# Side-chain edits in a minibinder against a Nif11 family protein

The target is a Nif11 family protein from *Aerosakkonema funiforme*, or possibly one domain of it.

Target sequence: MSRESLEQFKEVLLKYTTLQERLKATADTESFVKLAVKLGEESGYSFTAEEVKEALQEETERLAKPPTIEDVVARFKIVVNYY

Starting binder sequence: SPSFEIFLFSPKDAPETPASRDFLRVLRAWQRGEGGTLRRILRAFRRHRISSRKTRILVRALQPFAPWPRYRELIDILRSVAERLAADEAAAAQ

This is the structural model for those sequences.
């Protein structure tokens, strides 16, 4: 599924600082989305700009609520297991 | 733009580890208002060999939480932990 490809690409990003820095340097959401799709294609992944926007929107909505300590630990688990 | 951090560190399934259990225990104490949070996190991270580099990545991953002042405090504490761990690593390299 295209959304599965997006999640796989995020795992690639976790390992490659150069890709992270390029995405971090983008000035706005439109530029970010365009570059993410381009880098995904270059890395062998098939996902669309719409899927990236949808993922960003979902997480932004999730972040509209106050975080919990469980949310902090979830991010810690990502860092220790993948970085 | 915050899109990068929102995208990269969105929730995903990751295994619990002994380090994550210890960190959760420290965070529960912090949430209850107990003192010594920096010292407690530093001890846990040293015990589990969490590097300064990983701690700085965690600080970045938590930037979307910065609008909530309580979590901004926690982010600042973690920056201090990363600094202390960096000093450990520099000393060990000499």
């Amino acid at each position: 599924m295209s959304r599965e490809s997006l999640e796989q690409f995020k795992e690639v990003l976790l390992k490659y600082t150069t890709l992270q820095e390029r995405l971090k340097a983008t000035a706005d959401t439109e530029s970010f989305v365009k570059l993410a799709v381009k880098l995904g294609e270059e890395s062998g992944y098939s996902f669309t700009a719409e899927e990236v926007k949808e993922a960003l929107q979902e997480e932004t909505e999730r972040l509209a609520k106050p975080p919990t300590i469980e949310d902090v630990v979830a991010r810690f688990k990502i860092v220790v297991n993948y970085y | 733009s915050p899109s990068f951090e929102i995208f990269l560190f969105s929730p995903k399934d990751a295994p619990e580890t002994p380090a994550s259990r210890d960190f959760l225990r420290v965070l529960r104490a912090w949430q209850r208002g107990e003192g010594g949070t920096l010292r407690r996190i530093l001890r846990a991270f040293r015990r589990h060999r969490i590097s300064s580099r990983k701690t700085r990545i965690l600080v970045r991953a938590l930037q979307p939480f910065a609008p909530w002042p309580r979590y901004r405090e926690l982010i600042d504490i973690l920056r201090s932990v990363a600094e202390r761990l960096a000093a450990d690593e520099a000393a060990a390299a000499q």

Every structure and binding outcome described here is computed, not measured.

## D13S, R28E and L62M

Introduced together, D13S, R28E and L62M have no clear effect on predicted binding, so the starting binder remains the parent sequence, the best so far. Loop residue 13 only grazes target Tyr82 in either form, and residue 28 rests on target Ile69 with either charge. In helix 4, Met62 keeps leucine's contact with target Val72 but leaves Arg75, against which binder Ala61 now packs.

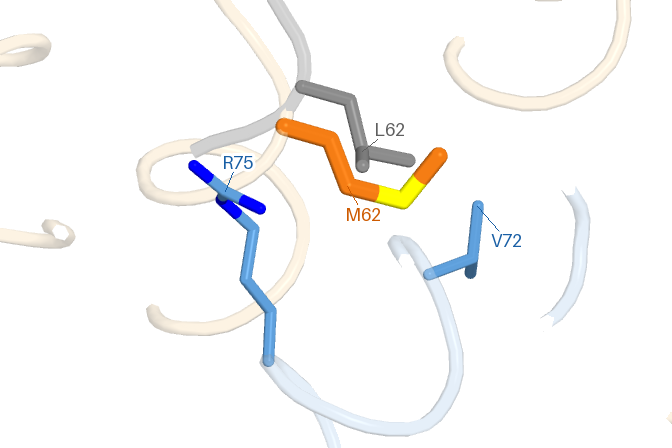
L62M beside target Val72 and Arg75, with the old side chain gray, the new one orange and target residues blue. Only one of the repeated predictions is pictured each time, with dashes for its possible hydrogen bonds; the description keeps to bonds found in a majority of the models.

## S10H and Y71W

The S10H and Y71W form is predicted to perform on a par with the parent sequence, which is retained. In the loop after helix 1, His10 trades serine's hydrogen bond to target Lys10 for bonds to Glu59 and Arg62. In helix 5, Trp71 still bonds to the backbone of target Pro67, but packs against Ile69 instead of bonding to it. These exchanges may roughly cancel.

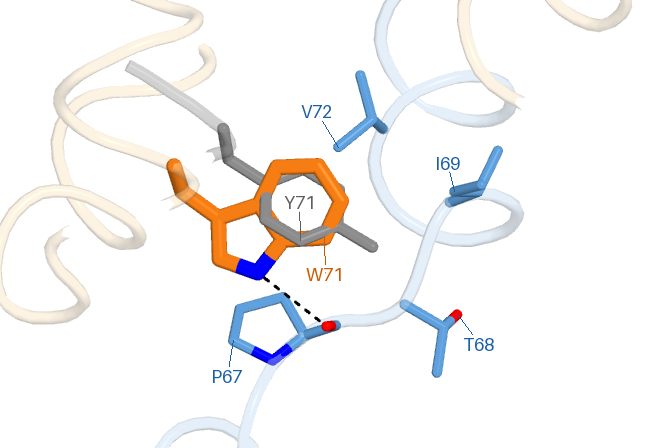
Y71W with target Pro67, Thr68, Ile69 and Val72.

## P11R

Given P11R, the binder is expected to bind no differently, and the edit is dropped. Loop residue Pro11 lies against target Glu59 and Arg62, whereas arginine reaches Glu7 and Tyr82 without forming a salt bridge. Binder Lys12 also loses its bridge to target Glu11, so the added charge brings no new ion pair.

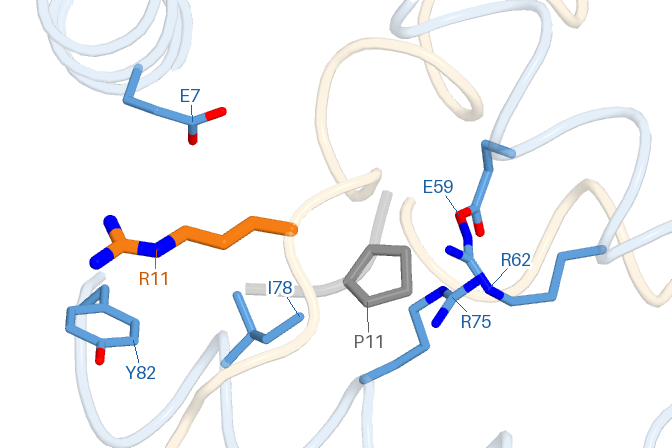
P11R among target Glu7, Glu59, Arg62 and Tyr82.

## L62W

L62W seems inconsequential for predicted binding and is not kept. Tryptophan preserves the packing on target Val72 and Arg75 and adds a hydrogen bond to the Val72 backbone. However, binder Phe23 loses Val72, and binder Tyr71 loses its bond to target Ile69. The large ring may gain its contact at its neighbors' expense.

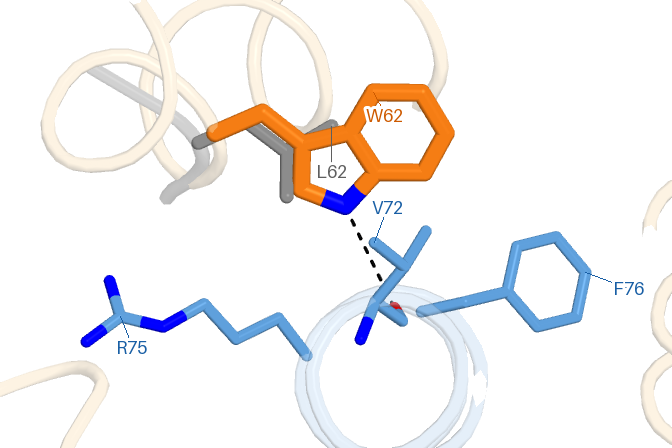
L62W beside target Val72, Arg75 and Phe76.

## K12Y, A14W and T17Q

With the loop edits K12Y, A14W and T17Q, predicted binding stays about level, and the parent sequence stands. Tyr12 replaces a salt bridge to target Glu11 with a hydrogen bond. Trp14 extends alanine's contacts with target Lys77 and Ile78 to Leu14 and Tyr82, while residue 17 remains peripheral. Binder Pro15 loses its backbone bond to target Asn81, perhaps offsetting the extra packing.

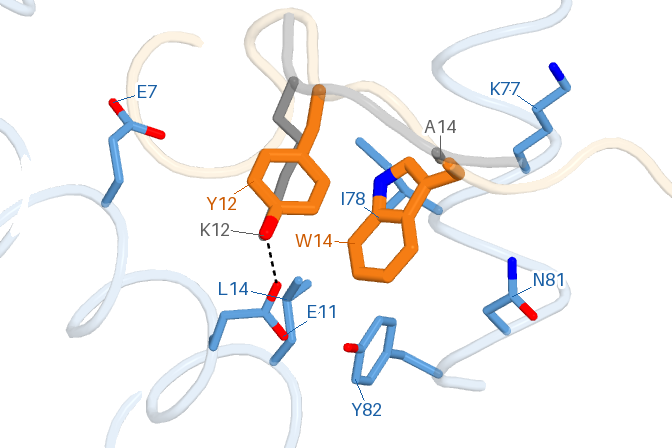
A14W and K12Y near target Glu11, Leu14, Lys77, Ile78, Asn81 and Tyr82.

## F45Y and L74I

The F45Y and L74I variant's modelled engagement with the target remains steady, and neither edit is adopted. In helix 3, Tyr45 meets target Phe76 as phenylalanine does, its hydroxyl finding no target partner. In helix 5, Ile74 gives up leucine's contact with target Val72, suggesting that this contact contributes little.

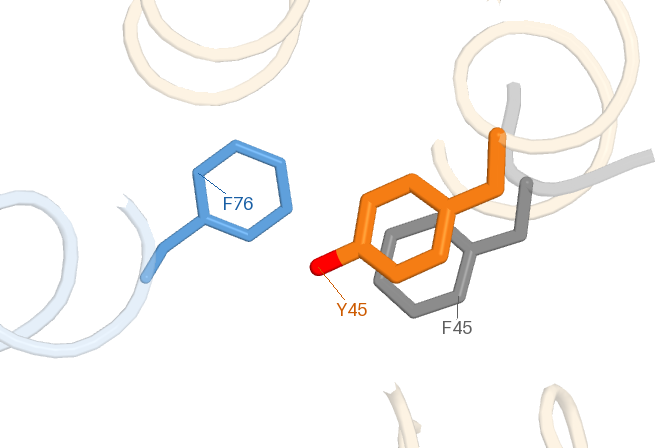
F45Y beside target Phe76.

## S3L

When introduced into the binder, S3L improves predicted binding, and this design becomes the parent sequence. Near the start of helix 1, serine hydrogen-bonds to target Thr29 and touches Phe32 and Leu56. Leucine forfeits the bond but packs on all of these residues, and binder Phe7 now reaches Leu56 too. Covering this largely nonpolar patch is apparently worth more than the hydrogen bond.

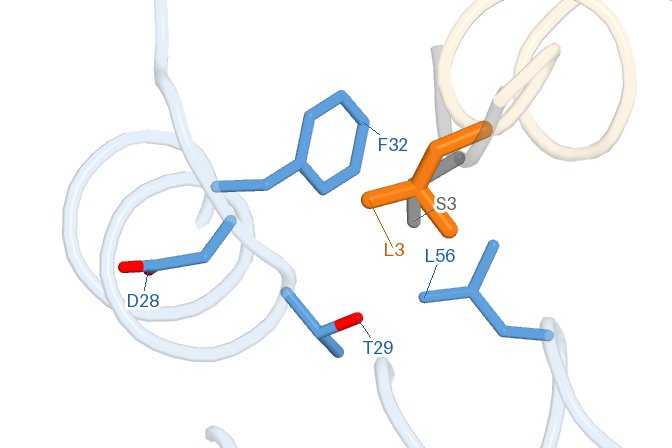
S3L with target Asp28, Thr29, Phe32 and Leu56.

## L3Y, L27E and L58Y

The form carrying L3Y, L27E and L58Y is predicted to perform worse than the parent sequence and is discarded. Tyr3 bonds to target Thr29 and reaches Asp28 but leaves Leu56. In helix 2, Glu27 loses target Val72 and places a charge against nonpolar Ile69, a plausible penalty. In helix 4, Tyr58 adds target Arg75, Val79 and a bond to the Val72 backbone to leucine's contact with Phe76. The cost cannot be assigned to one edit.

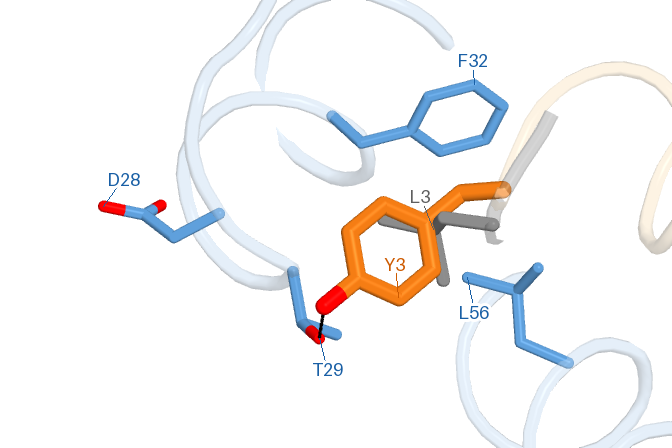
L3Y with target Asp28, Thr29, Phe32 and Leu56.

## E16D and P64E

Given E16D and P64E, the binder is predicted to bind worse, so both are set aside. Loop residue 16 goes from grazing target Lys77 to forming a salt bridge with it. In helix 4, Glu64 keeps proline's contact with target Leu63 and pairs with Arg75, but also approaches the like charge of Glu59. That repulsion, the loss of proline's rigidity or the broken bridge from binder Lys12 to target Glu11 may outweigh the new pairs.

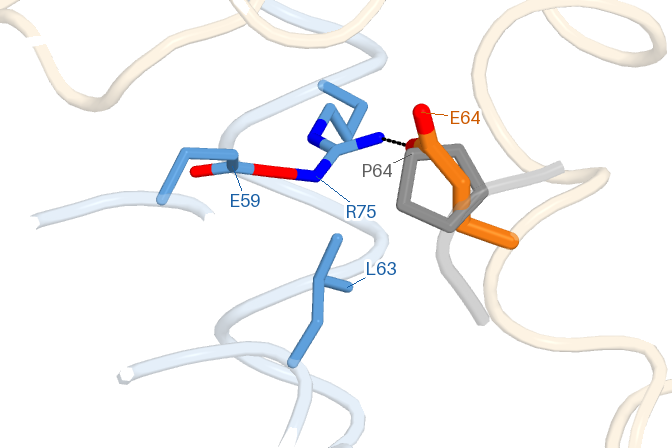
P64E among target Glu59, Leu63 and Arg75.

## L58N and Y71W

Placed in the parent sequence, L58N and Y71W seem unfavorable to predicted binding and are not retained. Asn58 still touches target Phe76, but sets a polar amide against its ring. Trp71 again loses the bond to the backbone of target Ile69. Because Y71W appeared earlier in a neutral design, asparagine is the likelier cause, although neither edit is isolated.

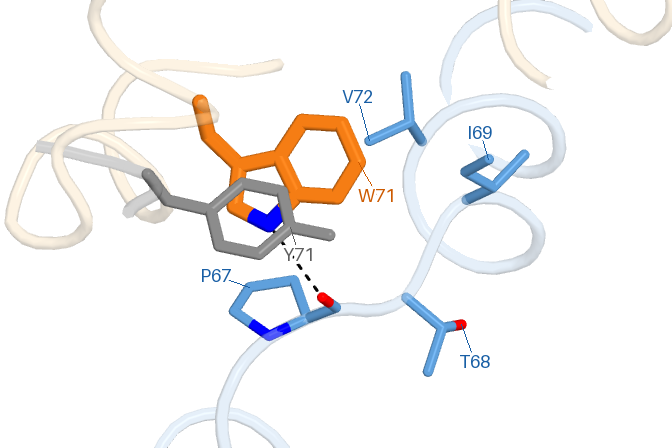
Y71W with target Pro67, Thr68, Ile69 and Val72.

## S10W and A19Y

With S10W and A19Y, predicted binding deteriorates, and the parent sequence is unchanged. Trp10 adds packing on target Ala55 but loses serine's hydrogen bond to Lys10. In helix 2, Tyr19 extends from target Phe76 to Val80. Meanwhile, binder Phe9 loses its backbone bond to target Arg75 and binder Leu3 leaves Leu56, suggesting that the added bulk unsettles helix 1.

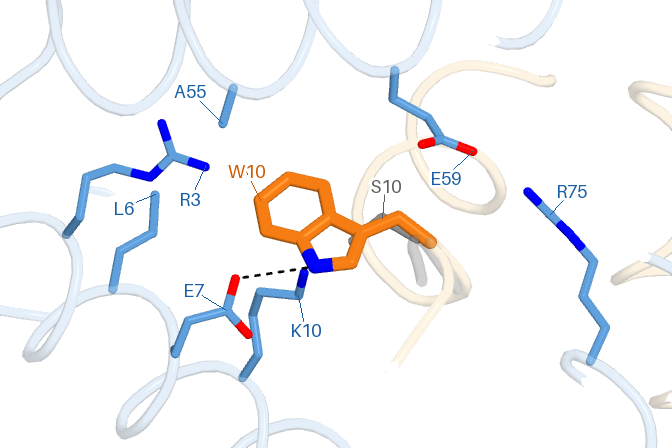
S10W near target Lys10, Ala55, Glu59 and Arg75.

## F7H, L8F and I57L

The F7H, L8F and I57L variant's modelled engagement with the target fades, and it is abandoned. In helix 1, Phe7 sits among target Leu6, Lys10, Leu13, Phe32, Val52 and Leu56. The smaller, more polar histidine loses Leu6, Leu13 and Val52. Phe8 shifts from target Leu14 and Gln20 toward Lys10 and Phe32, while residue 57 keeps Val79 and Tyr83. Poorer filling of the hydrophobic pocket is a likely explanation.

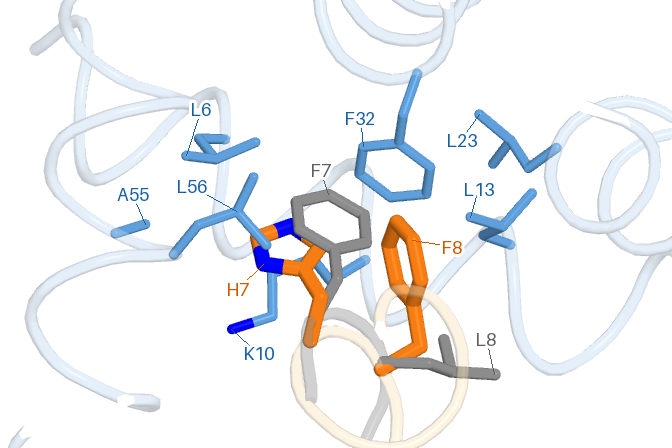
F7H and L8F among target Leu6, Lys10, Leu13, Phe32 and Leu56.

## F7L and L8I

Introduced together, F7L and L8I impair predicted binding and are also dropped. Leu7 keeps the backbone bond to target Lys10 but, like histidine, fails to reach Leu6, Leu13 and Val52. Ile8 retains target Leu13 and Leu14 while exchanging Gln20 for Lys10. Hydrophobicity alone may therefore be insufficient at position 7, although both designs that replace its phenylalanine also alter position 8.

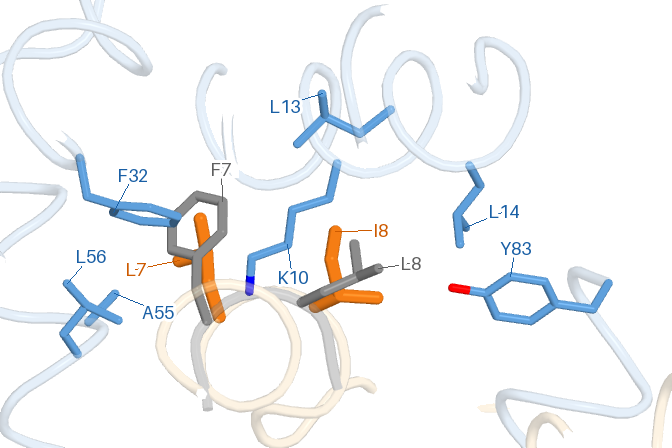
F7L and L8I among target Lys10, Leu13, Leu14, Phe32 and Leu56.

## I6R and W68R

The I6R and W68R form is expected to perform worse than the parent sequence, which stays in place. In helix 1, Arg6 keeps isoleucine's contacts with target Glu59 and Leu63 and adds a hydrogen bond to Thr60. Loop residue Trp68 covers the target from Ala64 to Pro67, whereas arginine touches only Pro66 and Pro67. Losing that broad, flat surface may be costly, and binder Phe9 also detaches from target Arg75.

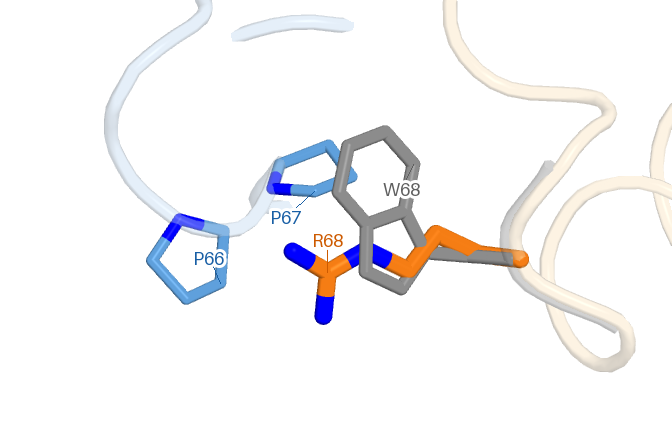
W68R beside target Pro66 and Pro67, with the old binder superimposed on the new pose.

## L3N, S10A and K12Q

Given L3N, S10A and K12Q, the binder is predicted to bind worse, and none is carried forward. Asn3 restores a hydrogen bond to target Thr29, but both it and binder Phe7 lose Leu56, consistent with a preference for leucine here. Ala10 loses the hydrogen bond to target Lys10, and Gln12 keeps Ile78 but cannot form the salt bridge to Glu11. Each edit gives something up, so all may contribute.

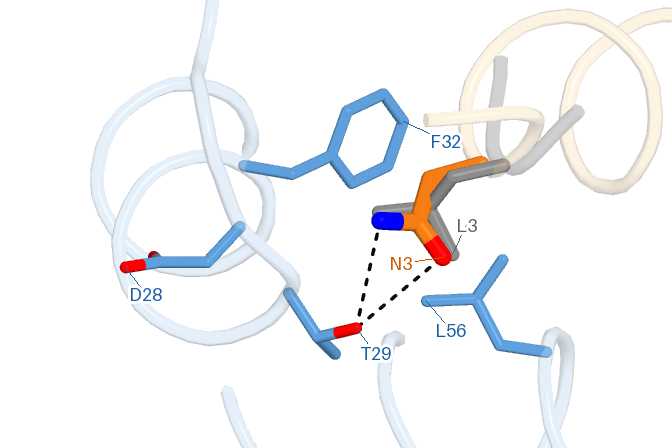
L3N with target Asp28, Thr29, Phe32 and Leu56.

## I6T, P11R and K12F

Together, I6T, P11R and K12F seem favorable to predicted binding, and this design becomes the parent sequence. Thr6 keeps target Glu59 and exchanges Leu63 for Leu56, which binder Leu3 and Phe7 release. Arg11 leaves target Arg62 and forms salt bridges with Glu54 and Glu58, despite the like charge of nearby Arg3. Phe12 surrenders lysine's bridge but spreads across target Glu7, Lys10, Glu11, Leu14, Ile78 and Tyr82.

P11R alone was neutral in the starting binder, where it pointed elsewhere, and Tyr12 showed no such broad packing. The gain may thus depend on the combination.

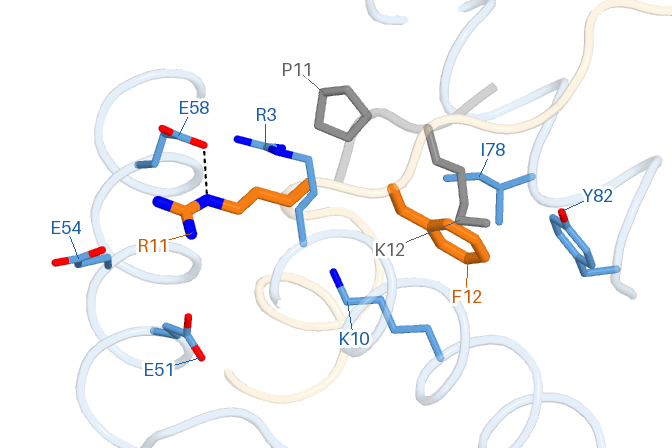
K12F and P11R among target Arg3, Lys10, Glu54, Glu58, Ile78 and Tyr82.

## F9Y and L58I

With F9Y and L58I, predicted binding improves, and both edits are kept. At the end of helix 1, Tyr9 packs on target Arg75 and Ile78 just as phenylalanine does. Ile58 keeps target Phe76 and takes over Val79 from binder Lys54, while binder Leu3 regains target Leu56. A branched nonpolar side chain may suit position 58, but these modest contact changes do not establish which edit matters.

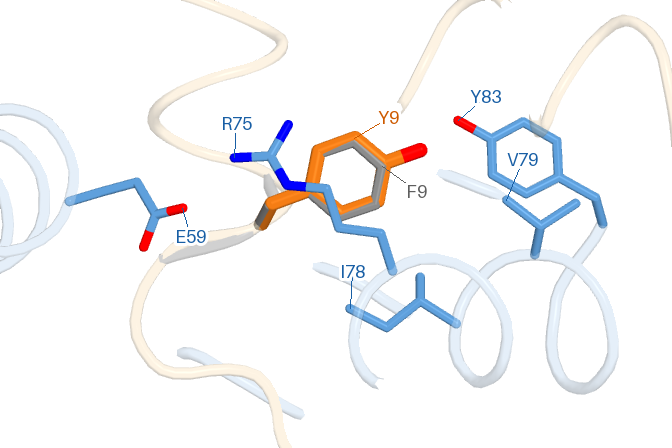
F9Y near target Arg75, Ile78, Val79 and Tyr83.

## The resulting binder

The best design overall carries S3L, I6T, F9Y, P11R, K12F and L58I. It is predicted to bind far better than the starting binder, with a confidently modelled interface.

Final binder sequence: SPLFETFLYSRFDAPETPASRDFLRVLRAWQRGEGGTLRRILRAFRRHRISSRKTRIIVRALQPFAPWPRYRELIDILRSVAERLAADEAAAAQ

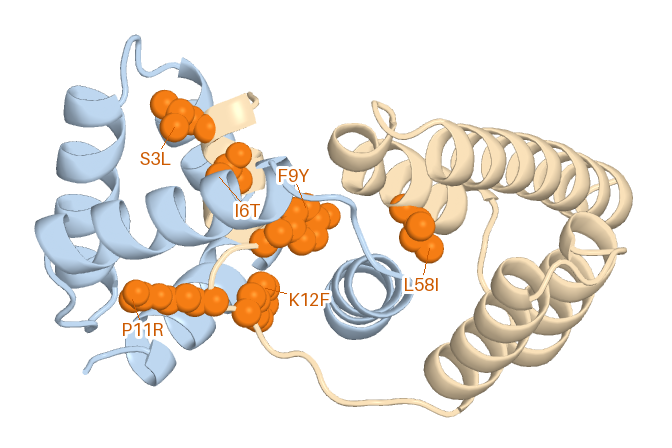
The final complex, with the target pale blue, the binder pale orange and side chains that differ from the start shown as orange spheres.

## What the predictions favor

On binder helix 1, the predictions favor nonpolar coverage of the target surface around Leu13, Phe32, Val52 and Leu56. Leucine at position 3 is the only improvement traced to a single edit. Phe4 and Leu8 extend this coverage, and Phe7 reaches parts of the pocket that histidine and leucine miss.

In the following loop, the favored combination is Ser10 bonded to target Lys10, Arg11 paired with target Glu54 and Glu58, and Phe12 lying between target Leu14, Ile78 and Tyr82. It accompanies Thr6 and Tyr9 in helix 1, whose separate contributions are unresolved.

The target's C-terminal segment, notably Ile69, Val72, Phe76 and Val79, is met by hydrophobic binder residues including Phe23, Leu24, Leu27, Ile58 and Phe65. Binder Trp68 and Tyr71 cover the proline-rich loop before it. Position 62 accepts leucine, methionine or tryptophan without a clear predicted difference.

The predictions argue against polar or charged replacements at binder positions 3, 27, 58, 64 and 68, and against smaller side chains at position 7, though this evidence comes from combined edits. Added bulk, hydrogen bonds or salt bridges are not reliably rewarded, especially when they disturb existing packing.